# Fitting a nanobody to a Spo0A C-terminal domain

This site poses a mixed chemical problem: greasy helical side chains sit beside charged ones and loop backbone, so a binder must cover hydrocarbon without stranding polar groups. The target is the sporulation initiation factor Spo0A C-terminal domain-containing protein from Cuneatibacter sp. NSJ-177, possibly just one domain of it.

Target: MYTKLVKSVILRIAGRPTAIGYRQLTKAVTLVYQSGGTDRNLTTVIYPQIAEEMGSTPQTVARNIARAVEDCWEHGDRKNLEGIARRRLNEKPSPGELIYYIYQYCADMLDGRIKQ

Starting nanobody (VHH): QVQLQESGGGLVQAGGSLRLSCAASGNIGSNDPMGWYRQAPGKEREFVAGIVDPSDIDYADSVKGRFTISRDNAKNTVYLQMNSLKPEDTAVYYCAVIDVGPSRSSPLILYWGQGTQVTVSS

The two are predicted to dock like this:
């Protein structure tokens, strides 16, 4: 249920939703949710776990997610991105910031804290 | 508009079983997530179970092996079979549906049921 909601949110902010990094971004957000929402180290915990599951390296995962973030910023719907972040964005968010924005938005939606 | 109608709640002794149903009125997609949440007095609402299709089902750890979620798309209905009930399962159970819409431009809309009381006595 959570993963389907995350995919639907990403579809709304992506420029080119077929970009490889969006699958890995979805997994990163899902892993944060499964940990109870505590911030996890991306480079030592999250990215290595994604890399193991997908037959890749943590460095490749990090690059693919960073490219997805850039695609959201450069080619995606900026108003939807700001709606998900629940704030105005003066610069491209970091991968960690975007993962948190998507996580929190989806968690708050499922808790009934966001009206449509 | 989607409206959710829950049924099947009630009072049951520990070790007993209940089956909850939630019928959705209106047009929901076969890939729209449906699920169950619960809220005990003085506690936050918590996830219980969710389903998109038979290959995409999630359970809270506290209910795994005891609860089974299922879905009948022809009836727009989600079910929760609750077995081996414990006093800590006592809560108001809420049905939820996420209308993800047909396209990227469709709004994400979350619908809630009114809730049905489940009480498990020791």
């Amino acid at each position: 249920m959570y993963t389907k909601l995350v995919k639907s949110v990403i579809l709304r902010i992506a420029g080119r939703p077929t970009a490889i990094g969006y699958r890995q971004l979805t997994k990163a957000v899902t892993l944060v949710y499964q940990s109870g929402g505590t911030d996890r180290n991306l480079t030592t915990v999250i990215y290595p776990q994604i890399a193991e599951e997908m037959g890749s390296t943590p460095q490749t995962v990090a690059r693919n997610i960073a490219r997805a973030v850039e695609d959201c910023w450069e080619h995606g719907d900026r108003k939807n991105l700001e709606g998900i972040a629940r704030r105005r964005l003066n610069e491209k968010p970091s991968p960690g910031e975007l993962i948190y924005y998507i996580y929190q938005y989806c968690a708050d939606m499922l808790d009934g804290r966001i009206k449509q | 508009q989607v409206q959710l109608q829950e049924s099947g709640g009630g009072l049951v002794q520990a070790g007993g079983s209940l089956r909850l149903s939630c019928a959705a009125s209106g047009n929901i997609g076969s890939n729209d997530p449906m699920g169950w949440y619960r809220q005990a007095p003085g506690k936050e609402r918590e996830f219980v179970a969710g389903i998109v299709d038979p290959s995409d089902i999630d359970y809270a750890d506290s209910v795994k092996g005891r609860f089974t979620i299922s879905r009948d798309n022809a009836k727009n209905t989600v079910y929760l079979q609750m077995n081996s009930l414990k006093p800590e399962d006592t809560a108001v159970y809420y049905c939820a549906v996420i209308d993800v819409g047909p396209s990227r431009s469709s709004p994400l809309i979350l619908y809630w049921g009114q809730g049905t009381q489940v009480t498990v006595s020791s």

All structures here are computed rather than measured, as is every verdict on whether binding rises, falls or holds. Numbering runs sequentially along each chain, not by an antibody scheme. Changes are always in the binder, and each mutant is built from the current lead, initially the starting design.

## Mutant 1

Set against the current lead, G35R/L108T/L110Q is predicted to bind far worse. In CDR3, L108 originally rests on target S8, R12 and M109, and L110 on M109. The mutant has no reliable pose. Making both leucines polar plausibly weakens this hydrophobic contact, though the large arginine in CDR1 could also interfere.

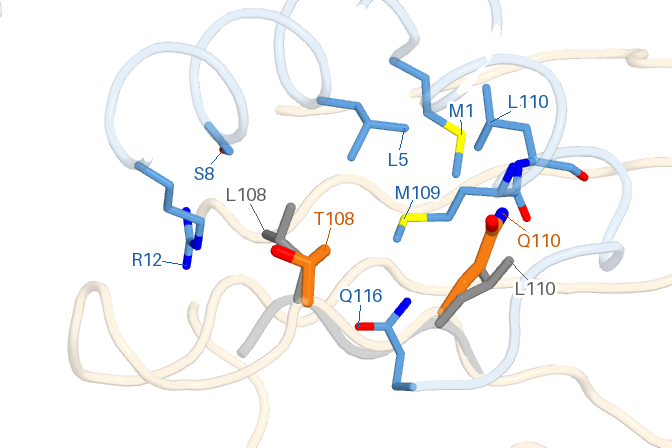
L108T and L110Q overlaid on the earlier pose near target S8, R12 and M109, with old side chains gray, new ones orange and target residues blue. Each close-up shows one of several predicted models, with close polar atoms joined by dashes; the text counts only contacts that most of the models share.

## Mutant 2

With G35R/G50D/S103Y/R104Y, predicted affinity drops sharply. No convincing complex forms. In the lead, CDR3's R104 hydrogen-bonds to the backbone of target L11 and A14, a reach tyrosine may not reproduce. The other three changes enlarge residues that only graze the target, so the cause is unresolved.

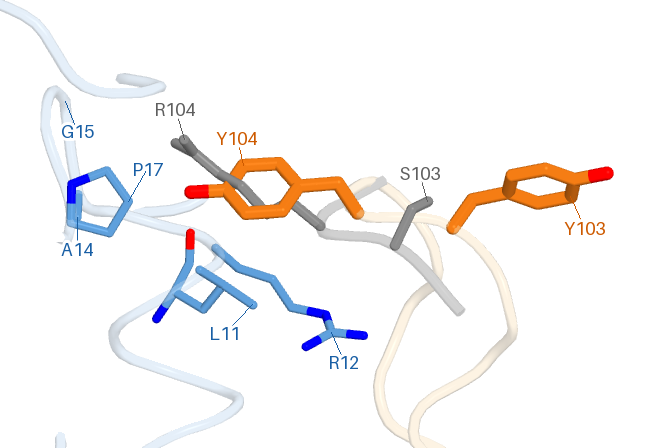
R104Y and S103Y overlaid on the earlier pose near target L11, R12 and A14.

## Mutant 3

L108P/I109E is expected to bind much less tightly than the current lead. Its placement is uncertain. Proline shortens the side chain covering target S8, R12 and M109 and constrains the loop, while glutamate puts charge where I109 lay against target Q116. Either could hurt.

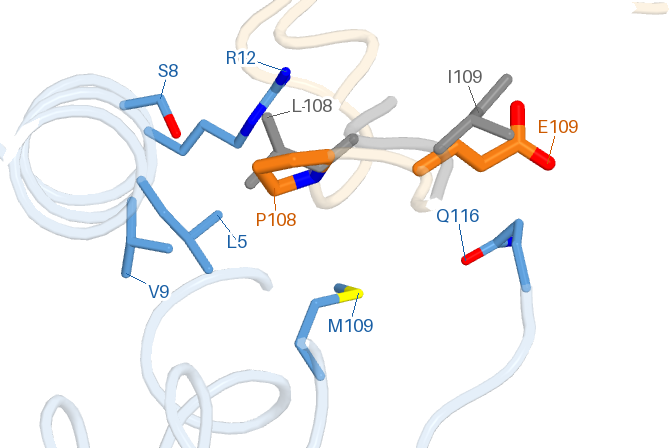
L108P and I109E near target R12, M109 and Q116.

## Mutant 4

Under G35R/G50F/D58E, modelled binding is far worse. Both glycines lightly brush target M1 in the lead, and CDR2's D58 hydrogen-bonds to its backbone. No dependable pose remains, perhaps because bulky replacements crowd out that methionine.

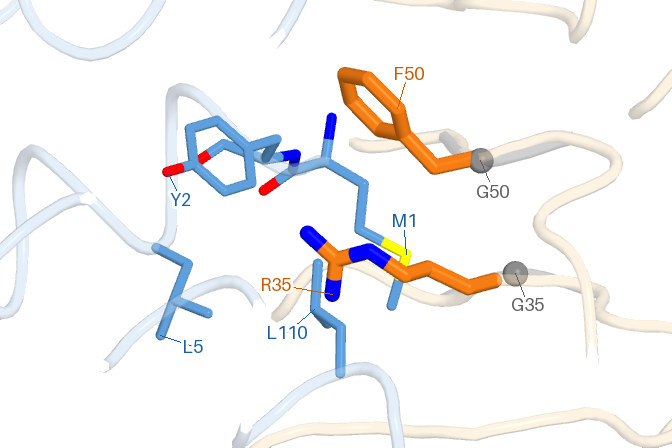
G35R and G50F overlaid on the earlier pose near target M1, Y2 and L5.

## Mutant 5

In predicted binding, G35S/I98A is a large step backward. CDR3's I98 sits against target M1 and L5, which alanine is probably too short to reach. Serine also adds bulk beside M1, and without a settled pose the two effects cannot be separated.

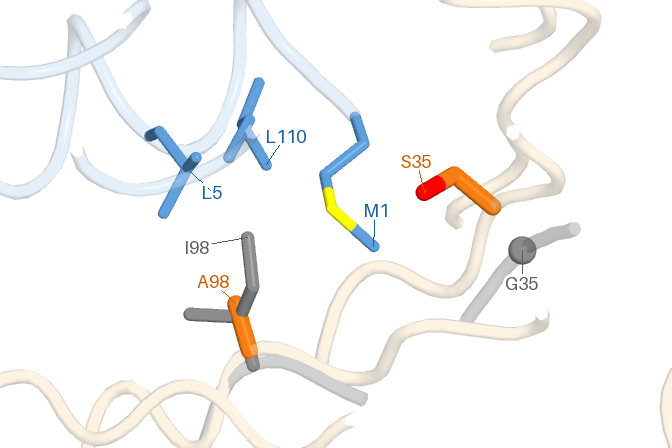
I98A and G35S near target M1, L5 and L110.

## Mutant 6

Compared with the current lead, I98Q/R104Y/I109V is computed to be far inferior. Again no trustworthy pose emerges. The changes put an amide against the hydrophobic target M1 and L5, remove the arginine that bonds to target backbone, and trim the side chain touching target Q116.

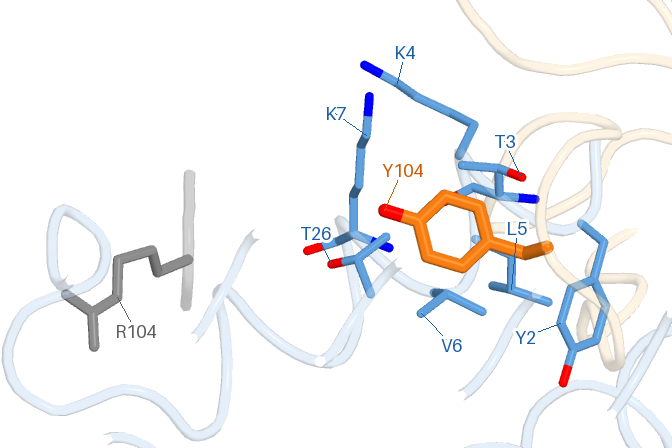
R104Y overlaid on the earlier pose, with target K4, L5 and K7 among the residues drawn.

## Mutant 7

With N31D/L108I/L110I, predicted affinity increases. I108 keeps leucine's contacts and adds target L5 and V9. I110 extends from target M109 to L110 and Q116, bonding to the latter through its own backbone. D31 in CDR1 still only skims target K4, and D58 loses its bond to target M1. Broader hydrophobic coverage likely outweighs that loss, and this mutant becomes the lead.

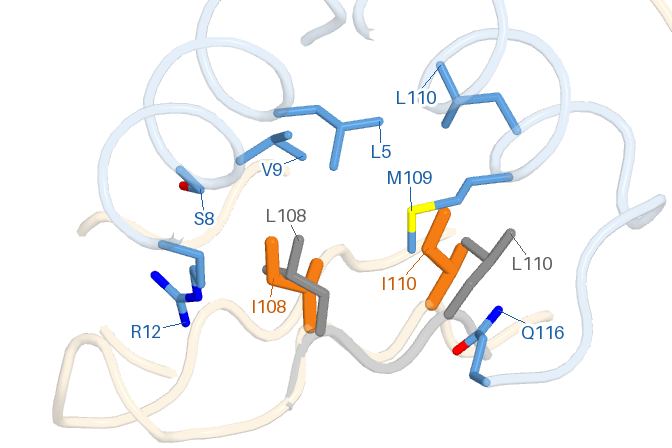
L108I and L110I near target L5, V9, M109 and Q116.

## Mutant 8

P33I/D58K/S103P is expected to bind much more tightly than the current lead. The pose shifts. K58 lies along target M1 and hydrogen-bonds to target Y33, where aspartate had no stable contact. CDR1's I33 keeps M1 but leaves K4, and P103 trades a backbone bond to target R12 for packing on L11.

Elsewhere, D31 forms a salt bridge with target K4, and framework Y37 bonds to the backbone of target L110 and meets G112. Binder Y37, F47 and I98 release M1. The gain may reflect the whole rearrangement, and all three changes carry forward.

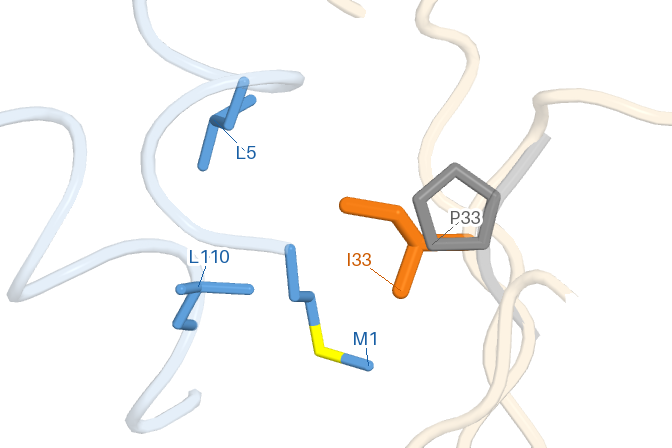
P33I near target M1, L5 and L110, with the old binder overlaid on the new pose.

## Mutant 9

Under I98V/G101S/S106A, modelled binding is worse. I98 now lies against target M109, which valine hardly reaches, and binder V100 loses target L5. S101 stays peripheral. New contacts, including A106's backbone bond to target R12, apparently cannot make up for the thinner packing.

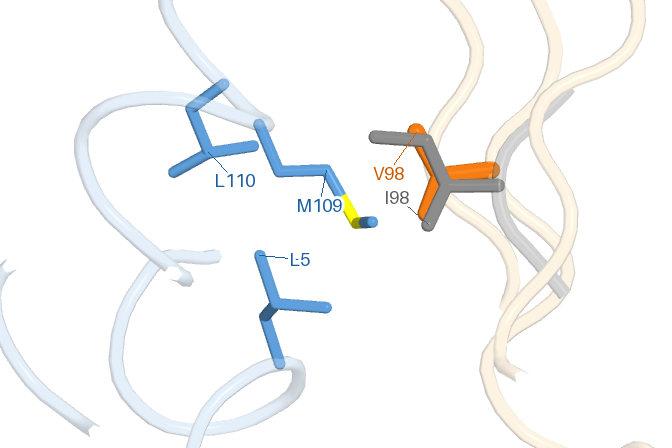
I98V near target L5, M109 and L110.

## Mutant 10

In predicted binding, G101S/P102L/I109R/I110L is an improvement. Replacing proline frees a backbone NH, and L102 gains a backbone bond to target R12. R104 regains its bonds to the backbone of target L11 and A14. Restored L110 bonds to target Q116 through its backbone but gives up isoleucine's packing, while S101 and R109 contribute little directly. A better-seated CDR3 may explain the gain, and this mutant is the new lead.

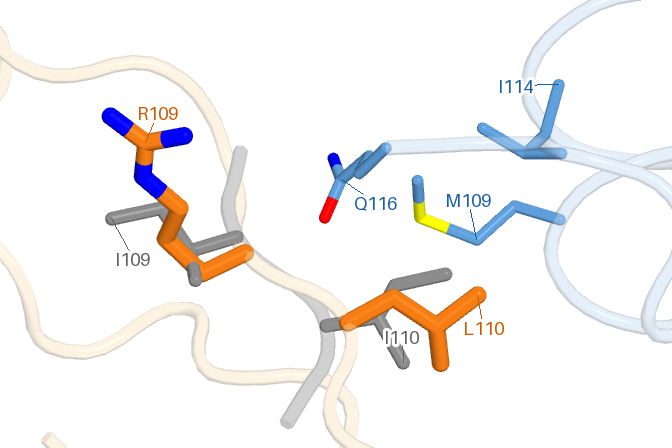
I110L and I109R near target M109, I114 and Q116.

## Mutant 11

Set against the current lead, L102A/S106Y is predicted to bind about equally. Both positions keep their backbone bonds to target R12, suggesting that side-chain size matters little here. V100 and P103 gain contacts while binder L110 loses its bond to target Q116. The lead stays.

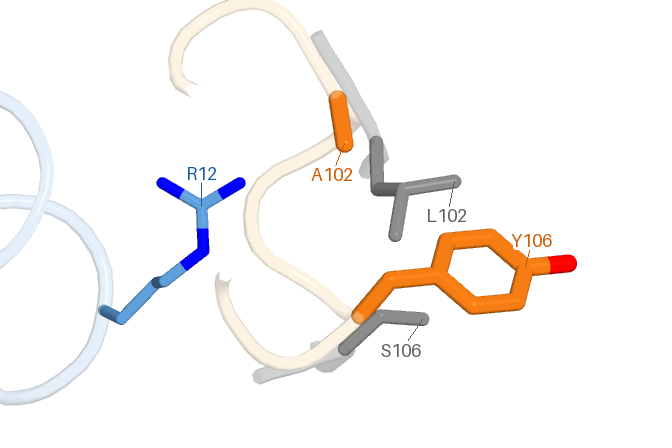
L102A and S106Y beside target R12.

## Mutant 12

With L102R/P103D/R109Y/L110I, predicted affinity decreases. R102 keeps the backbone bond to target R12, and D103 scarcely touches it. Y109 settles on target Q116, and I110 exchanges a bond to Q116 for packing on target M109. These contacts do not explain the decline.

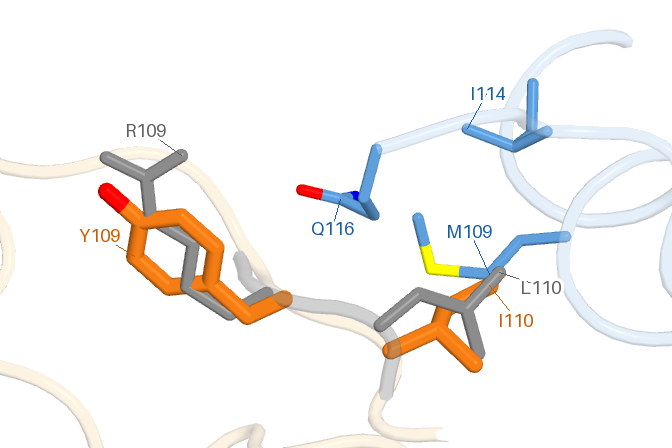
L110I and R109Y near target M109, I114 and Q116.

## Mutant 13

S106D/I108A is expected to bind far less tightly than the current lead. No credible pose survives. I108 spans target S8, V9, R12 and M109, and alanine would leave much of that surface bare. It is the likelier cause, since position 106 binds through its backbone.

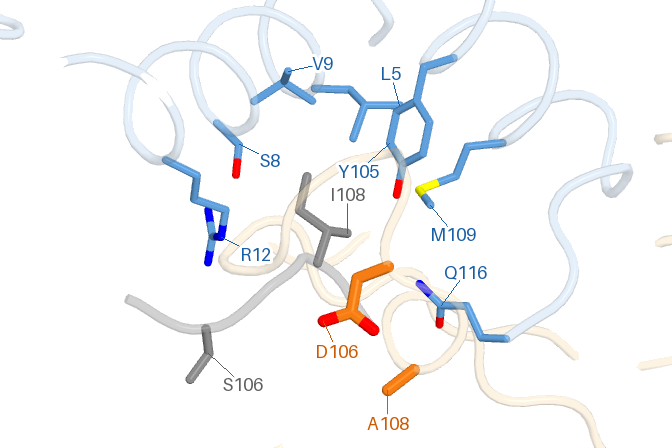
I108A and S106D overlaid on the earlier pose near target S8, V9, R12 and M109.

## Mutant 14

Under I33V/I98Y, modelled binding is far worse. V33 still touches target M1. Y98 actually adds contacts, reaching target L5 and bonding to M109's backbone, but framework W112 leaves target G112. The ring may wedge the surfaces apart, although the contacts hardly account for so large a loss.

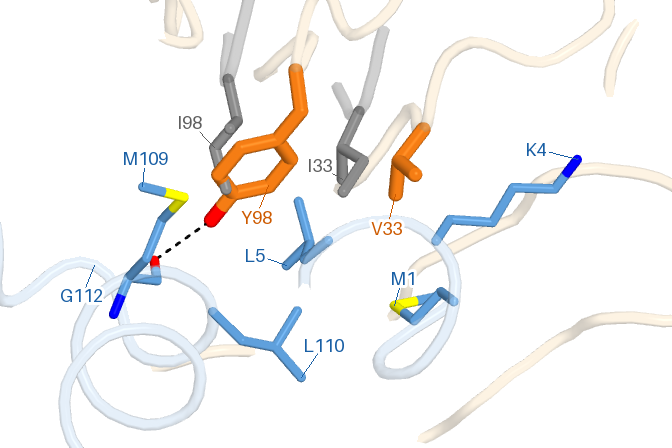
I98Y and I33V near target M1, L5 and M109.

## Mutant 15

In predicted binding, S106D/R109N/L110Q is a step backward. D106 keeps the backbone bond to target R12, which supports I108A as the main problem in mutant 13. N109 remains marginal. Q110 bonds to target M109's backbone, but positions 108 and 110 both lose their bonds to target Q116. Glutamine may suit this greasy edge poorly.

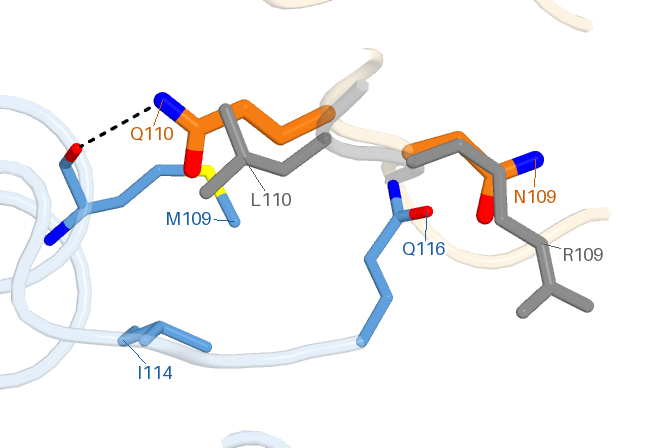
L110Q and R109N near target M109, I114 and Q116.

## Mutant 16

Compared with the current lead, I33L/D56V/K58Y/R109K is computed to be far inferior. In CDR2, valine loses D56's bond to the backbone of target M1 and most of its packing, while Y58 keeps M1 but loses the bond to target Y33. L33 adds target K4, K109 stays peripheral, and I108 loses its bond to target Q116. The missing CDR2 bonds are the likeliest explanation.

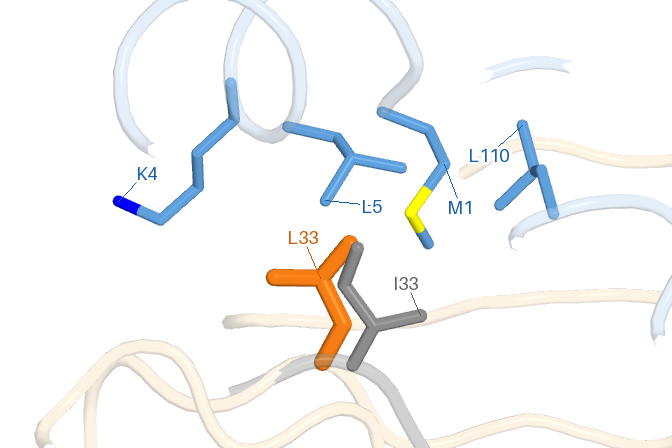
I33L near target M1, K4 and L5.

## Mutant 17

With D32N/S106R, predicted affinity increases. Position 32 makes no lasting contact before or after, and R106 keeps serine's backbone bond to target R12. V100 and S101 now bond to R12 in place of L102, I33 moves from target M1 to K4, and I108 loses its bond to target Q116. The benefit seems indirect, perhaps through loop shape or charge. Both changes are kept.

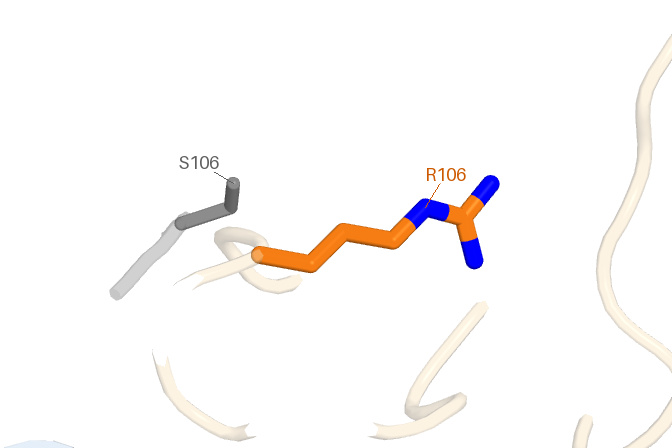
S106R, with no target residue close enough to be drawn.

## What this target wants

Mutant 17 is the best design overall, with a confidently modelled interface and far better predicted binding than the start.

Final sequence: QVQLQESGGGLVQAGGSLRLSCAASGNIGSDNIMGWYRQAPGKEREFVAGIVDPSDIKYADSVKGRFTISRDNAKNTVYLQMNSLKPEDTAVYYCAVIDVSLPRSRPIRLYWGQGTQVTVSS

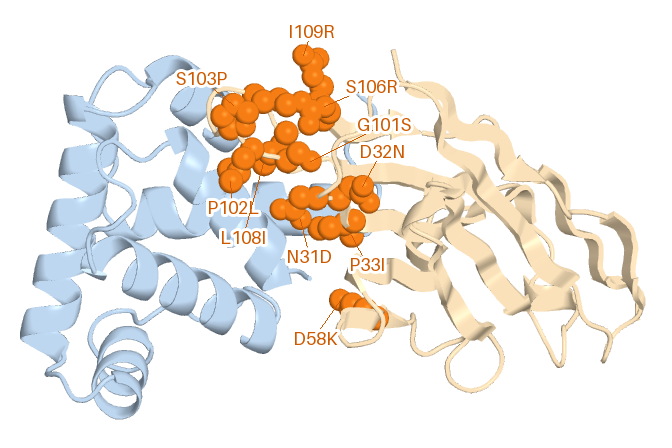
The final complex, with the target pale blue, the binder pale orange and side chains that differ from the start as orange spheres.

The predictions favor an aliphatic center. Binder I108 covers target S8, V9, R12 and M109, with I98 also on M109. Position 110 accommodates leucine or isoleucine, and framework Y37 and W112 meet the target around G112.

Around that center, they favor well-placed polar groups: D31 pairing with target K4, D56 bonding to M1's backbone, K58 reaching target Y33, and R104 bonding to the backbone of target L11, A14 and G15. Target R12 is held by CDR3 backbone, so binder positions 102 and 106 tolerate varied side chains.

They disfavor small or polar residues at binder position 108, glutamine at 110, the tested replacements for G35, G50, I98 and R104, and losing the CDR2 hydrogen bonds. Every change was tested alongside others, so these preferences remain inferences.